A nanobody against ATP synthase subunit delta

Target, ATP synthase subunit delta: MRSREWSWPRPRRSSARLSTSASTASSLKGRSRRSRVATAAAKRYARAVFDLAQAEGHVEEWARRVARVRELFADPAVAAVLSNPTIATDQREALVAGTPHVLDEEGTNLARLLIESGRIAEALDIDEEFQRLADVAAGRVRATVTTAIELEEQDRDRVARELSRRLDKEVRLSLDVDPRILGGMKLQYGDRVVDASVATRLEQLRRRLAAS

Starting binder, a nanobody of 125 residues: QVQLVETGGGLVQAGGSLRLSCAASGRTSSILIMAWFRQAPGTEREFVALIFRNGIPIYADSVKGRFVISRDNDKNMAYLQMNSLKSEDTAIYYCGADSRRRYDAGGLYDLMDYWGQGTQVTVSS

Co-folded model of the target and the binder:
């Protein structure tokens, strides 16, 4: 049974936007943050901002700005305003400009660009790619270590030092706990994965025995 | 738990003014947004204006320039000053507030966790 549909008075920009699979729930529900792949557009925006930041010698300042734009756009109330078709673009931009304690002038300019270009949903991917570019330029490597039980602080520091020594780079660790690996650890940095977990070792042995 | 009570509705001539108030009580420290929606007979509830805790207002295009939303955080009050009223502004006006993030923020209506009972505004021509 279909209730009578209400329609908002349309602005003069009444382009028809048909609902398609591009706005599916899978962009919000079906994926963890770790399984997401940055869009080509998000990578291009991140590269453009990074090249500007590097040419000006302000990479770390821009890293903070991009992160703050991501945080602002991730707020559900802000996101609801920015996506509402009955709210004119100038009000969406005024919302961003009214947050000087969150964004400075250049951060506000980036946020306005993303609003105008319709890329609000890509802010997370842009921030992640910018951080990757900044890390590479600074000689840093971001690594995720997954263990079956939480590492003690001493063990965390030892892992970070050993990885830094092997890579000849500063390492920033993120820790993750997954009892399903049974023991050992998984290490992920960049696009590499080193899986030394007990669960993987047992599965490899099982496959060898089955193949005989 | 937040309770919202609207006051200030009534009958007014076209071109006139009216001020609505919304008093919030209960666990109000978590409220980020206070908002006004309205519903005319035979229509769905539509967004009118909202205001963030830091005082930033947002308006629907149909009321921008005529309505002013404001907020007093110390008193947990939101106000809607309605000027240059037209007959199409006739509706029941509802105060809404958020208190939680929603999994799917499909729109401003769905963001509101709490609603008042509404106050009637009637604009005669």
């Amino acid at each position: 049974m279909r209730s009578r549909e209400w329609s908002w008075p349309r602005p003069r920009r009444s382009s028809a936007r048909l609902s398609t699979s591009a706005s599916t729930a899978s962009s919000l529900k079906g994926r963890s943050r770790r399984s997401r792949v940055a869009t080509a557009a998000a990578k291009r925006y991140a590269r453009a901002v990074f090249d500007l930041a590097q040419a000006e010698g302000h990479v770390e300042e821009w890293a903070r700005r991009v992160a703050r734009v991501r945080e602002l756009f991730a707020d559900p109330a802000v996101a609801a305003v920015l996506s509402n078709p009955t709210i004119a673009t100038d009000q969406r931009e005024a919302l961003v400009a009214g947050t000087p304690h969150v964004l400075d002038e250049e951060g506000t300019n980036l946020a306005r660009l993303l609003i105008e270009s319709g890329r609000i949903a890509e802010a997370l991917d842009i921030d992640e790619e910018f951080q990757r570019l900044a890390d590479v330029a600074a000689g840093r490597v971001r690594a995720t270590v997954t263990t079956a039980i939480e590492l003690e602080e001493q063990d965390r520091d030892r892992v970070a030092r050993e990885l830094s020594r092997r890579l000849d780079k500063e390492v920033r660790l993120s820790l993750d706990v997954d009892p399903r690996i049974l023991g050992g650890m998984k290490l992920q940095y960049g696009d590499r994965v080193v899986d030394a977990s007990v669960a993987t070792r047992l599965e490899q042995l099982r496959r060898r025995l089955a193949a005989s | 738990q937040v309770q919202l009570v609207e006051t200030g509705g009534g009958l007014v001539q076209a071109g006139g003014s009216l001020r609505l108030s919304c008093a919030a009580s209960g666990r109000t420290s978590s409220i980020l947004i206070m908002a006004w929606f309205r519903q005319a007979p035979g229509t769905e509830r539509e967004f009118v204006a909202l205001i963030f805790r830091n005082g930033i207002p947002i308006y629907a295009d149909s009321v921008k320039g005529r309505f002013v939303i404001s907020r007093d955080n110390d008193k947990n009050m939101a106000y809607l000053q309605m000027n240059s009223l037209k007959s199409e502004d006739t509706a029941i006006y509802y105060c809404g507030a958020d208190s939680r993030r929603r999994y799917d923020a499909g729109g401003l209506y769905d963001l509101m966790d709490y609603w008042g009972q509404g106050t009637q505004v009637t604009v005669s021509s």

The site was a mostly helical, largely nonpolar stretch of the target. In the starting binder's second recognition loop, CDR2, Phe52, Ile56 and Ile58 covered a patch around target Val81 and Leu95. Ile33 of CDR1 and Leu108 and Leu111 of CDR3 lay over target Pro76, Ala77 and Ala80. From the framework, Phe47 met target Ile87, and Lys64 formed a salt bridge with target Asp90.

All structures and binding changes described here were computed predictions, not laboratory observations. Residues are numbered sequentially along each chain rather than by an antibody scheme. Every swap was made in the binder, on the best design so far, called the current lead.

Trial 1 swapped Ile56 to Leu in CDR2, where the isoleucine had rested against target Leu95 and Gly98. For this variant, predicted binding improved, and it became the current lead. Leu56 kept the Leu95 contact, and binder Asp61 gained one with target Ala88. Moving the side chain's branch point outward may have let the binder settle differently while keeping the patch nonpolar.

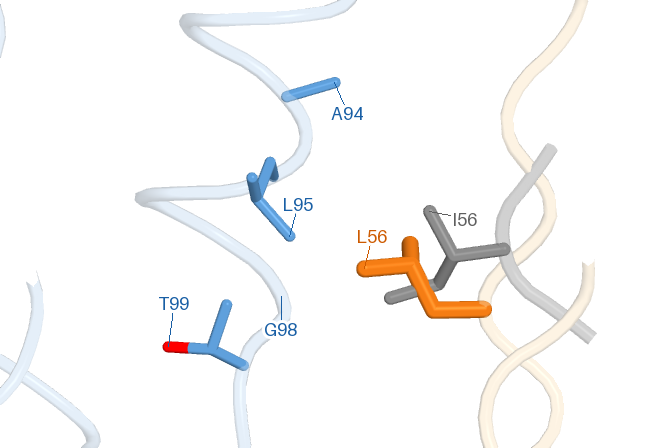
Ile56 to Leu beside target Leu95 and Gly98, with the old side chain gray, the new one orange and target residues blue. The close-ups each come from a single predicted structure, whose polar contacts are dashed; the text goes by what most predictions agree on, which may be fewer bonds.

Trial 2 swapped Phe52 to Tyr, adding a hydroxyl to a ring that lay against target Leu95 in the current lead. The variant was predicted to bind far less tightly and was dropped. It could not be placed reliably on the target, so no contacts explained the loss. In this version of the binder, the hydroxyl may have lacked a suitable partner.

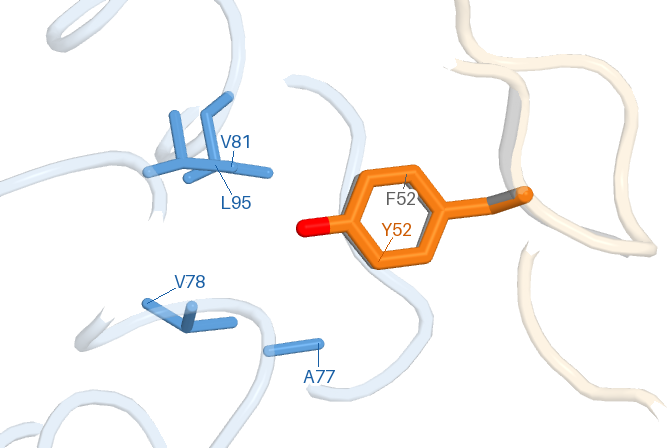
Phe52 to Tyr, overlaid on the earlier pose, near target Ala77, Val78, Val81 and Leu95.

Trial 3 swapped Leu56 to Arg, replacing another side chain in contact with target Leu95. Carrying arginine, the binder was expected to be far weaker than the current lead, so Leu56 stayed. No dependable bound arrangement emerged. A charged group is costly to strip of water, and this nonpolar patch probably offered little in return.

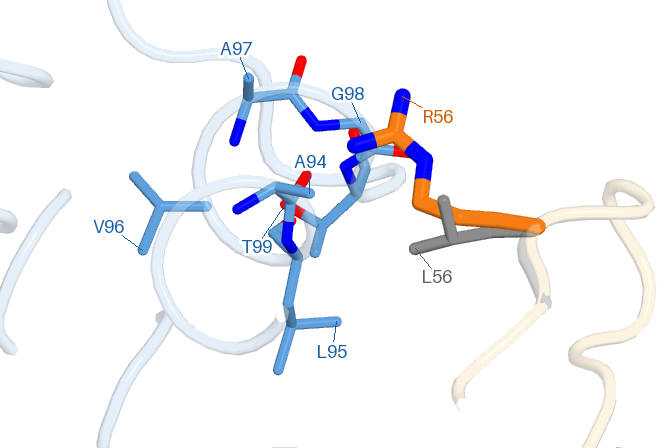
Leu56 to Arg, overlaid on the earlier pose, along target Ala94 to Thr99.

Trial 4 swapped Phe52 to Leu, removing the aromatic ring next to target Leu95. The variant's modelled grip was far looser than before, and it was set aside. Its position on the target was uncertain. Since leucine is also nonpolar, the size or flat shape of the ring seemed to matter.

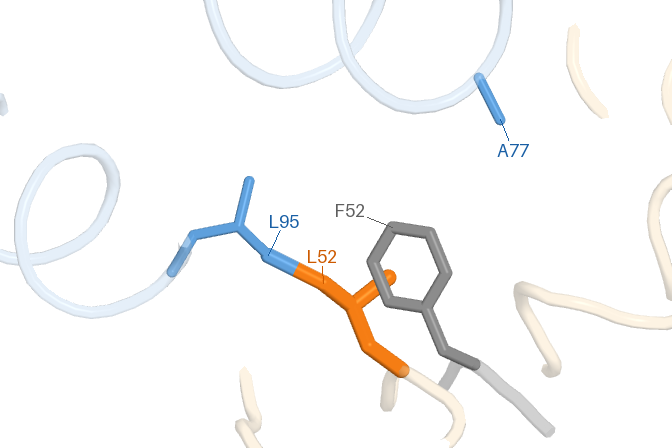
Phe52 to Leu near target Ala77 and Leu95.

Trial 5 swapped Asp104 to Gly in CDR3, where the aspartate had no lasting contact with the target. Here computed binding got worse, and Asp104 was retained. Glycine made no lasting contact either, so the cause may have been indirect, such as a more flexible loop.

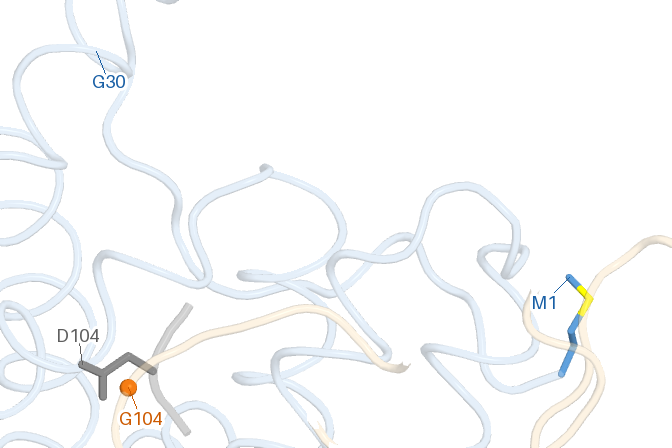
Asp104 to Gly, with target Met1 and Gly30.

Trial 6 combined Leu56 to Asn with Arg102 to Leu. Leu56 had leaned on target Leu95, while Arg102 in CDR3 only grazed target Pro76. With both swaps, predicted affinity fell steeply, and neither was kept. The variant found no convincing position on the target. A polar residue at 56 was a plausible cause, given trial 3, but the two effects could not be separated.

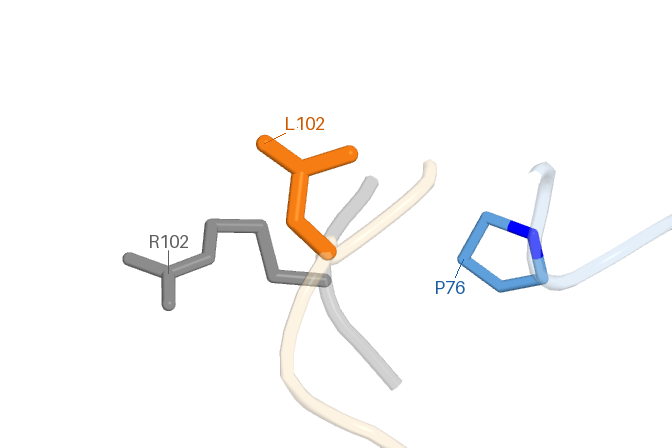
Arg102 to Leu, overlaid on the earlier pose, near target Pro76.

Trial 7 swapped Asp104 to Tyr, again replacing the aspartate that had no firm target partner. Binding was predicted to persist about unchanged, and the current lead stood. Tyr104 reached target Pro76, but the added contact brought no clear benefit. Alongside trial 5, this suggested that having a side chain here mattered more than having a charge.

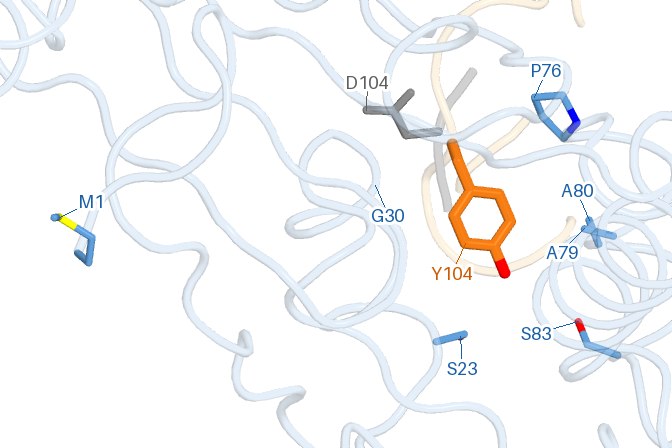
Asp104 to Tyr near target Pro76, Ala79, Ala80 and Ser83.

Trial 8 swapped Tyr59 to Phe in CDR2, at a residue whose backbone hydrogen-bonded to target Gln91. The variant was computed to bind about as tightly as the current lead and was not adopted. Phe59 made the same bond, presumably because a main-chain interaction had no need of the side chain's hydroxyl.

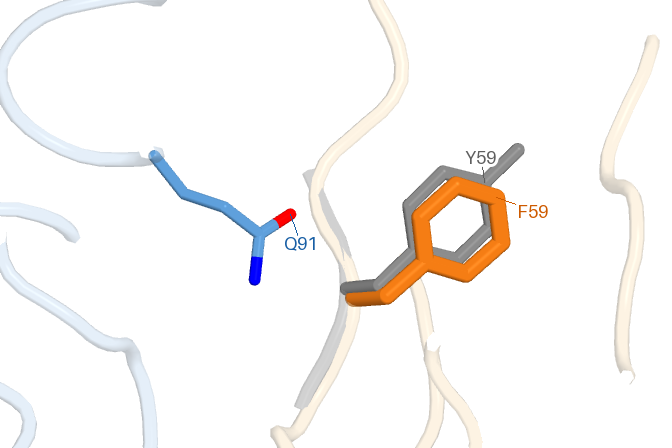
Tyr59 to Phe beside target Gln91.

Trial 9 paired Arg102 to Asn with Leu108 to Pro in CDR3. Arg102 had brushed target Pro76, and Leu108 had sat against target Ala80 and Asn84. Carrying the pair, the binder was predicted to be far weaker, and both swaps were discarded. No reliable complex emerged. Proline may have distorted the loop while removing the leucine's contacts, though the swap at 102 could also have contributed.

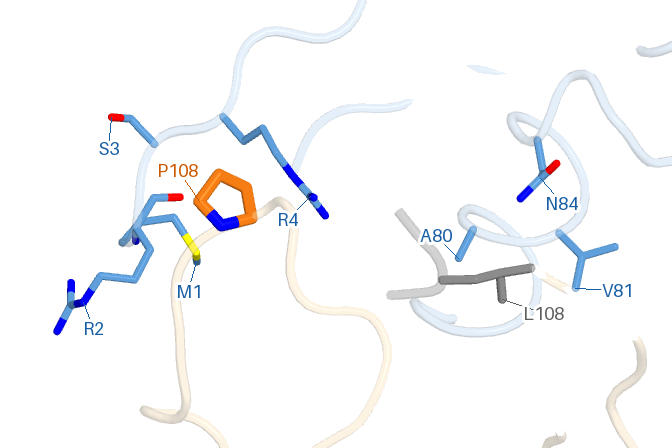
Leu108 to Pro, overlaid on the earlier pose, near target Ala80, Val81 and Asn84.

Trial 10 swapped Asp110 to Tyr, at a CDR3 position with no persistent target contact. The modelled grip became far looser, so Asp110 remained. The variant had no well-defined placement, and contacts did not explain the loss. The aspartate may have helped shape the loop that presented binder Leu108 and Leu111.

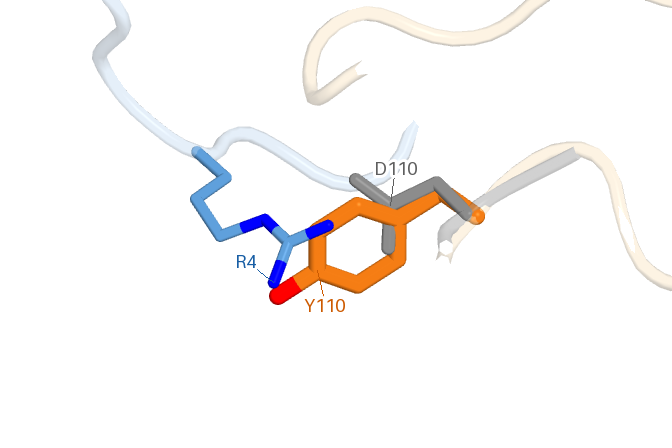
Asp110 to Tyr, overlaid on the earlier pose, with target Arg4.

Trial 11 combined Leu32 to Tyr in CDR1 with Tyr103 to Arg in CDR3. Leu32 had no regular partner on the target, and Tyr103 only skimmed target Pro76. With this pair, predicted binding got better, and both swaps entered the current lead. Tyr32 lay against target Ala77, while Arg103 still only skimmed Pro76. The new ring may have extended the interface, but neither swap was tested alone.

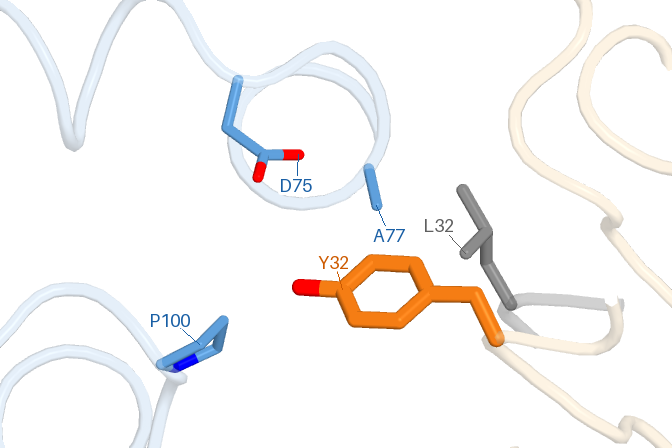
Leu32 to Tyr near target Asp75, Ala77 and Pro100.

Trial 12 swapped Phe52 to Tyr again, now alongside Tyr32 and Arg103. The phenylalanine had still been resting on target Leu95. Predicted affinity rose, and the variant became the current lead. Tyr52 kept the Leu95 contact and added a hydrogen bond to the backbone of target Ala77. Since the same swap had fared far worse in trial 2, the swaps of trial 11 probably created a setting in which the hydroxyl could find a partner.

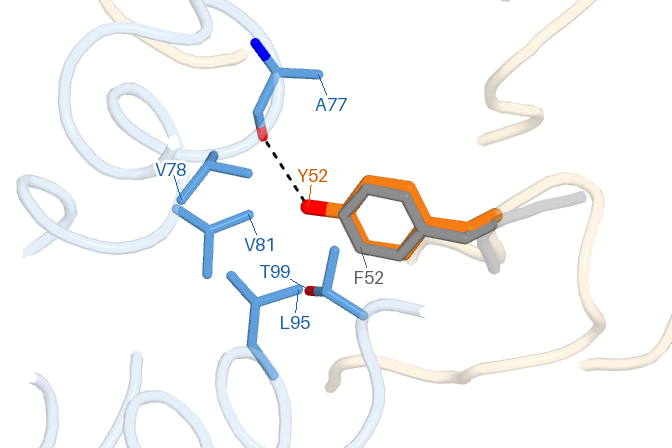
Phe52 to Tyr among target Ala77, Val78, Val81 and Leu95.

Trial 13 swapped Gly106 to Asp in CDR3, where the glycine had lightly touched target Ala80 and Ser83. For this variant, computed binding was essentially unchanged, and Gly106 was kept. Asp106 made no sustained target contact, although binder Ile58 gained one with target Gln91. The new charge probably stayed in water, where it cost little.

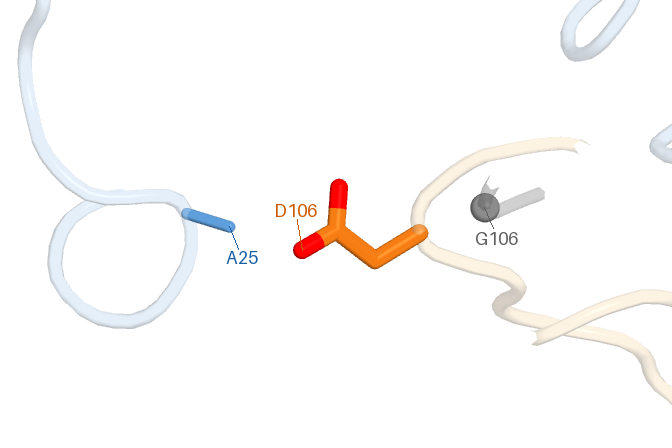
Gly106 to Asp, with target Ala25.

Trial 14 joined Pro57 to Ala with Ile58 to Lys in CDR2. Pro57 had scarcely reached target Gln91, whereas Ile58 had nestled against target Ile87 and Leu95. The variant was predicted to bind far less tightly and was rejected. Its bound position was unresolved. A charge between nonpolar residues was a likely cause, though losing the proline's rigidity may also have hurt.

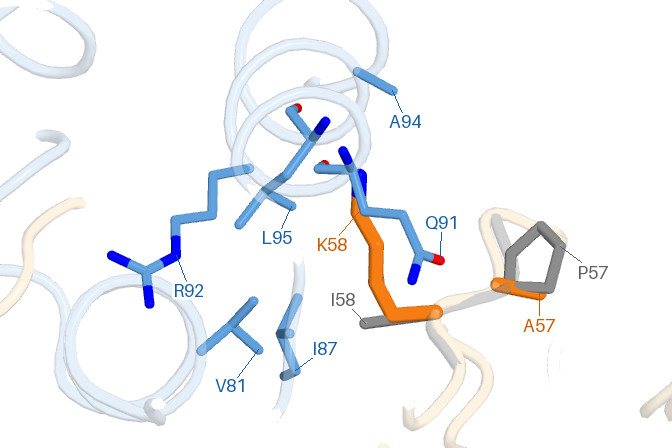
Pro57 to Ala and Ile58 to Lys, overlaid on the earlier pose, near target Val81, Ile87, Gln91 and Leu95.

Trial 15 paired Tyr52 to Phe with Leu56 to Tyr. Both old residues had touched target Leu95, with Tyr52 also bonding to target Ala77 and Leu56 meeting target Gly98. Carrying these swaps, the binder was expected to be weaker than the current lead, which stayed in place. Phe52 touched Ala77 and Leu95 but lacked the hydrogen bond. Tyr56 kept the leucine's contacts and bonded to the backbone of target Ala94. Binder Tyr32 also gained a hydrogen bond to target Asp75, and binder Ile58 reached target Val81. These additions apparently did not make up for undoing trial 12, and the effect of Tyr56 itself remained unclear.

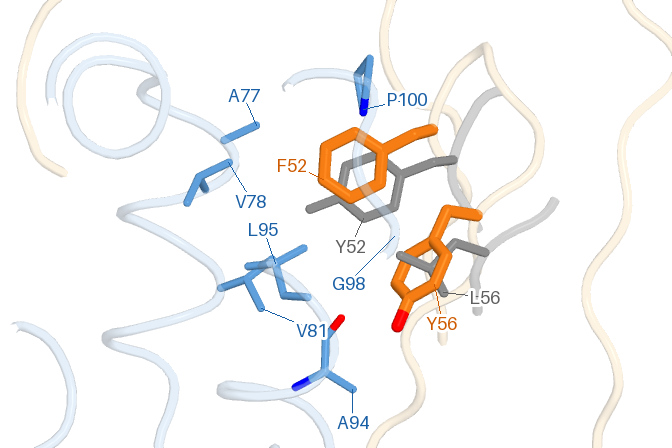
Tyr52 to Phe and Leu56 to Tyr near target Ala77, Ala94, Leu95 and Gly98.

Trial 16 swapped Ala105 to Ile in CDR3, where the alanine had made glancing contact with target Pro76 and Ala79. The predicted grip was neither clearly tighter nor looser, and the swap was left out. Ile105 lay against target Ala74 and Ala79, and binder Ile58 picked up target Val81. Extra bulk at what seemed to be the rim of the site apparently added little.

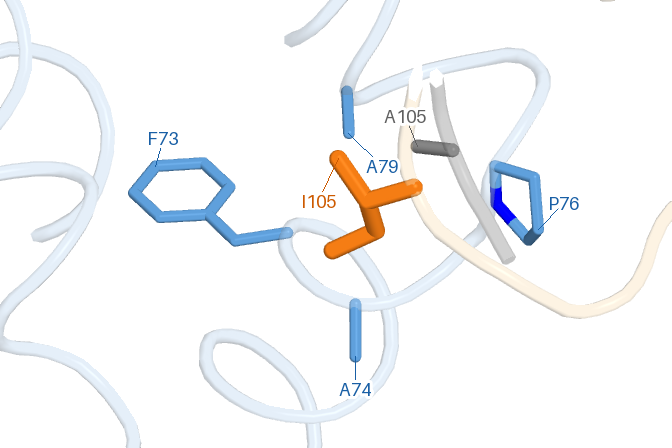
Ala105 to Ile near target Phe73, Ala74, Pro76 and Ala79.

The best design overall came from trial 12 and carried Leu32 to Tyr, Phe52 to Tyr, Ile56 to Leu and Tyr103 to Arg. It was predicted to bind far better than the start, with moderate confidence in the modelled interface.

Final design: QVQLVETGGGLVQAGGSLRLSCAASGRTSSIYIMAWFRQAPGTEREFVALIYRNGLPIYADSVKGRFVISRDNDKNMAYLQMNSLKSEDTAIYYCGADSRRRRDAGGLYDLMDYWGQGTQVTVSS

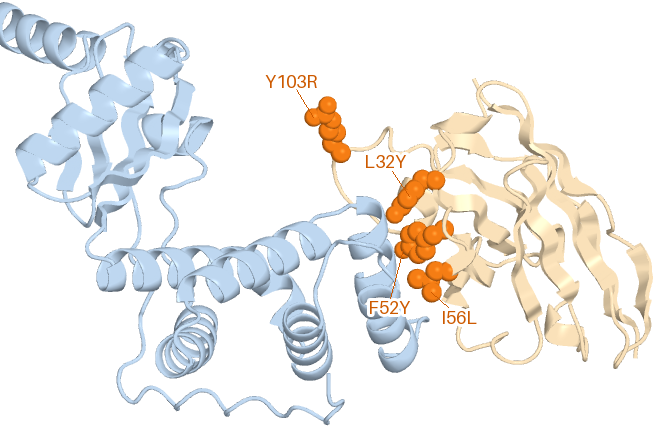
The final complex, with the target pale blue, the binder pale orange and side chains that differ from the start as orange spheres.

The predictions favored a binder that covered target Ile87, Leu95 and Gly98 with uncharged CDR2 side chains: leucine at 56, isoleucine at 58 and an aromatic ring at 52. Tyrosine was the better ring only once Tyr32 and Arg103 were present. Binder Tyr32, Ile33, Phe47, Leu108 and Leu111 completed the nonpolar cover. Around it, binder Lys64 and Arg100 formed salt bridges with target Asp90 and Asp75, respectively, and binder Asn54, Tyr59 and Asp61 made hydrogen bonds involving backbone atoms.

The predictions disfavored arginine at 56 and leucine at 52, along with the paired swaps that included Asn56, Lys58 or Pro108. They also went against Gly104 and Tyr110, even though the aspartates they replaced had no firm hold on the target. Larger side chains at 104 and 105 added contacts without a predicted gain.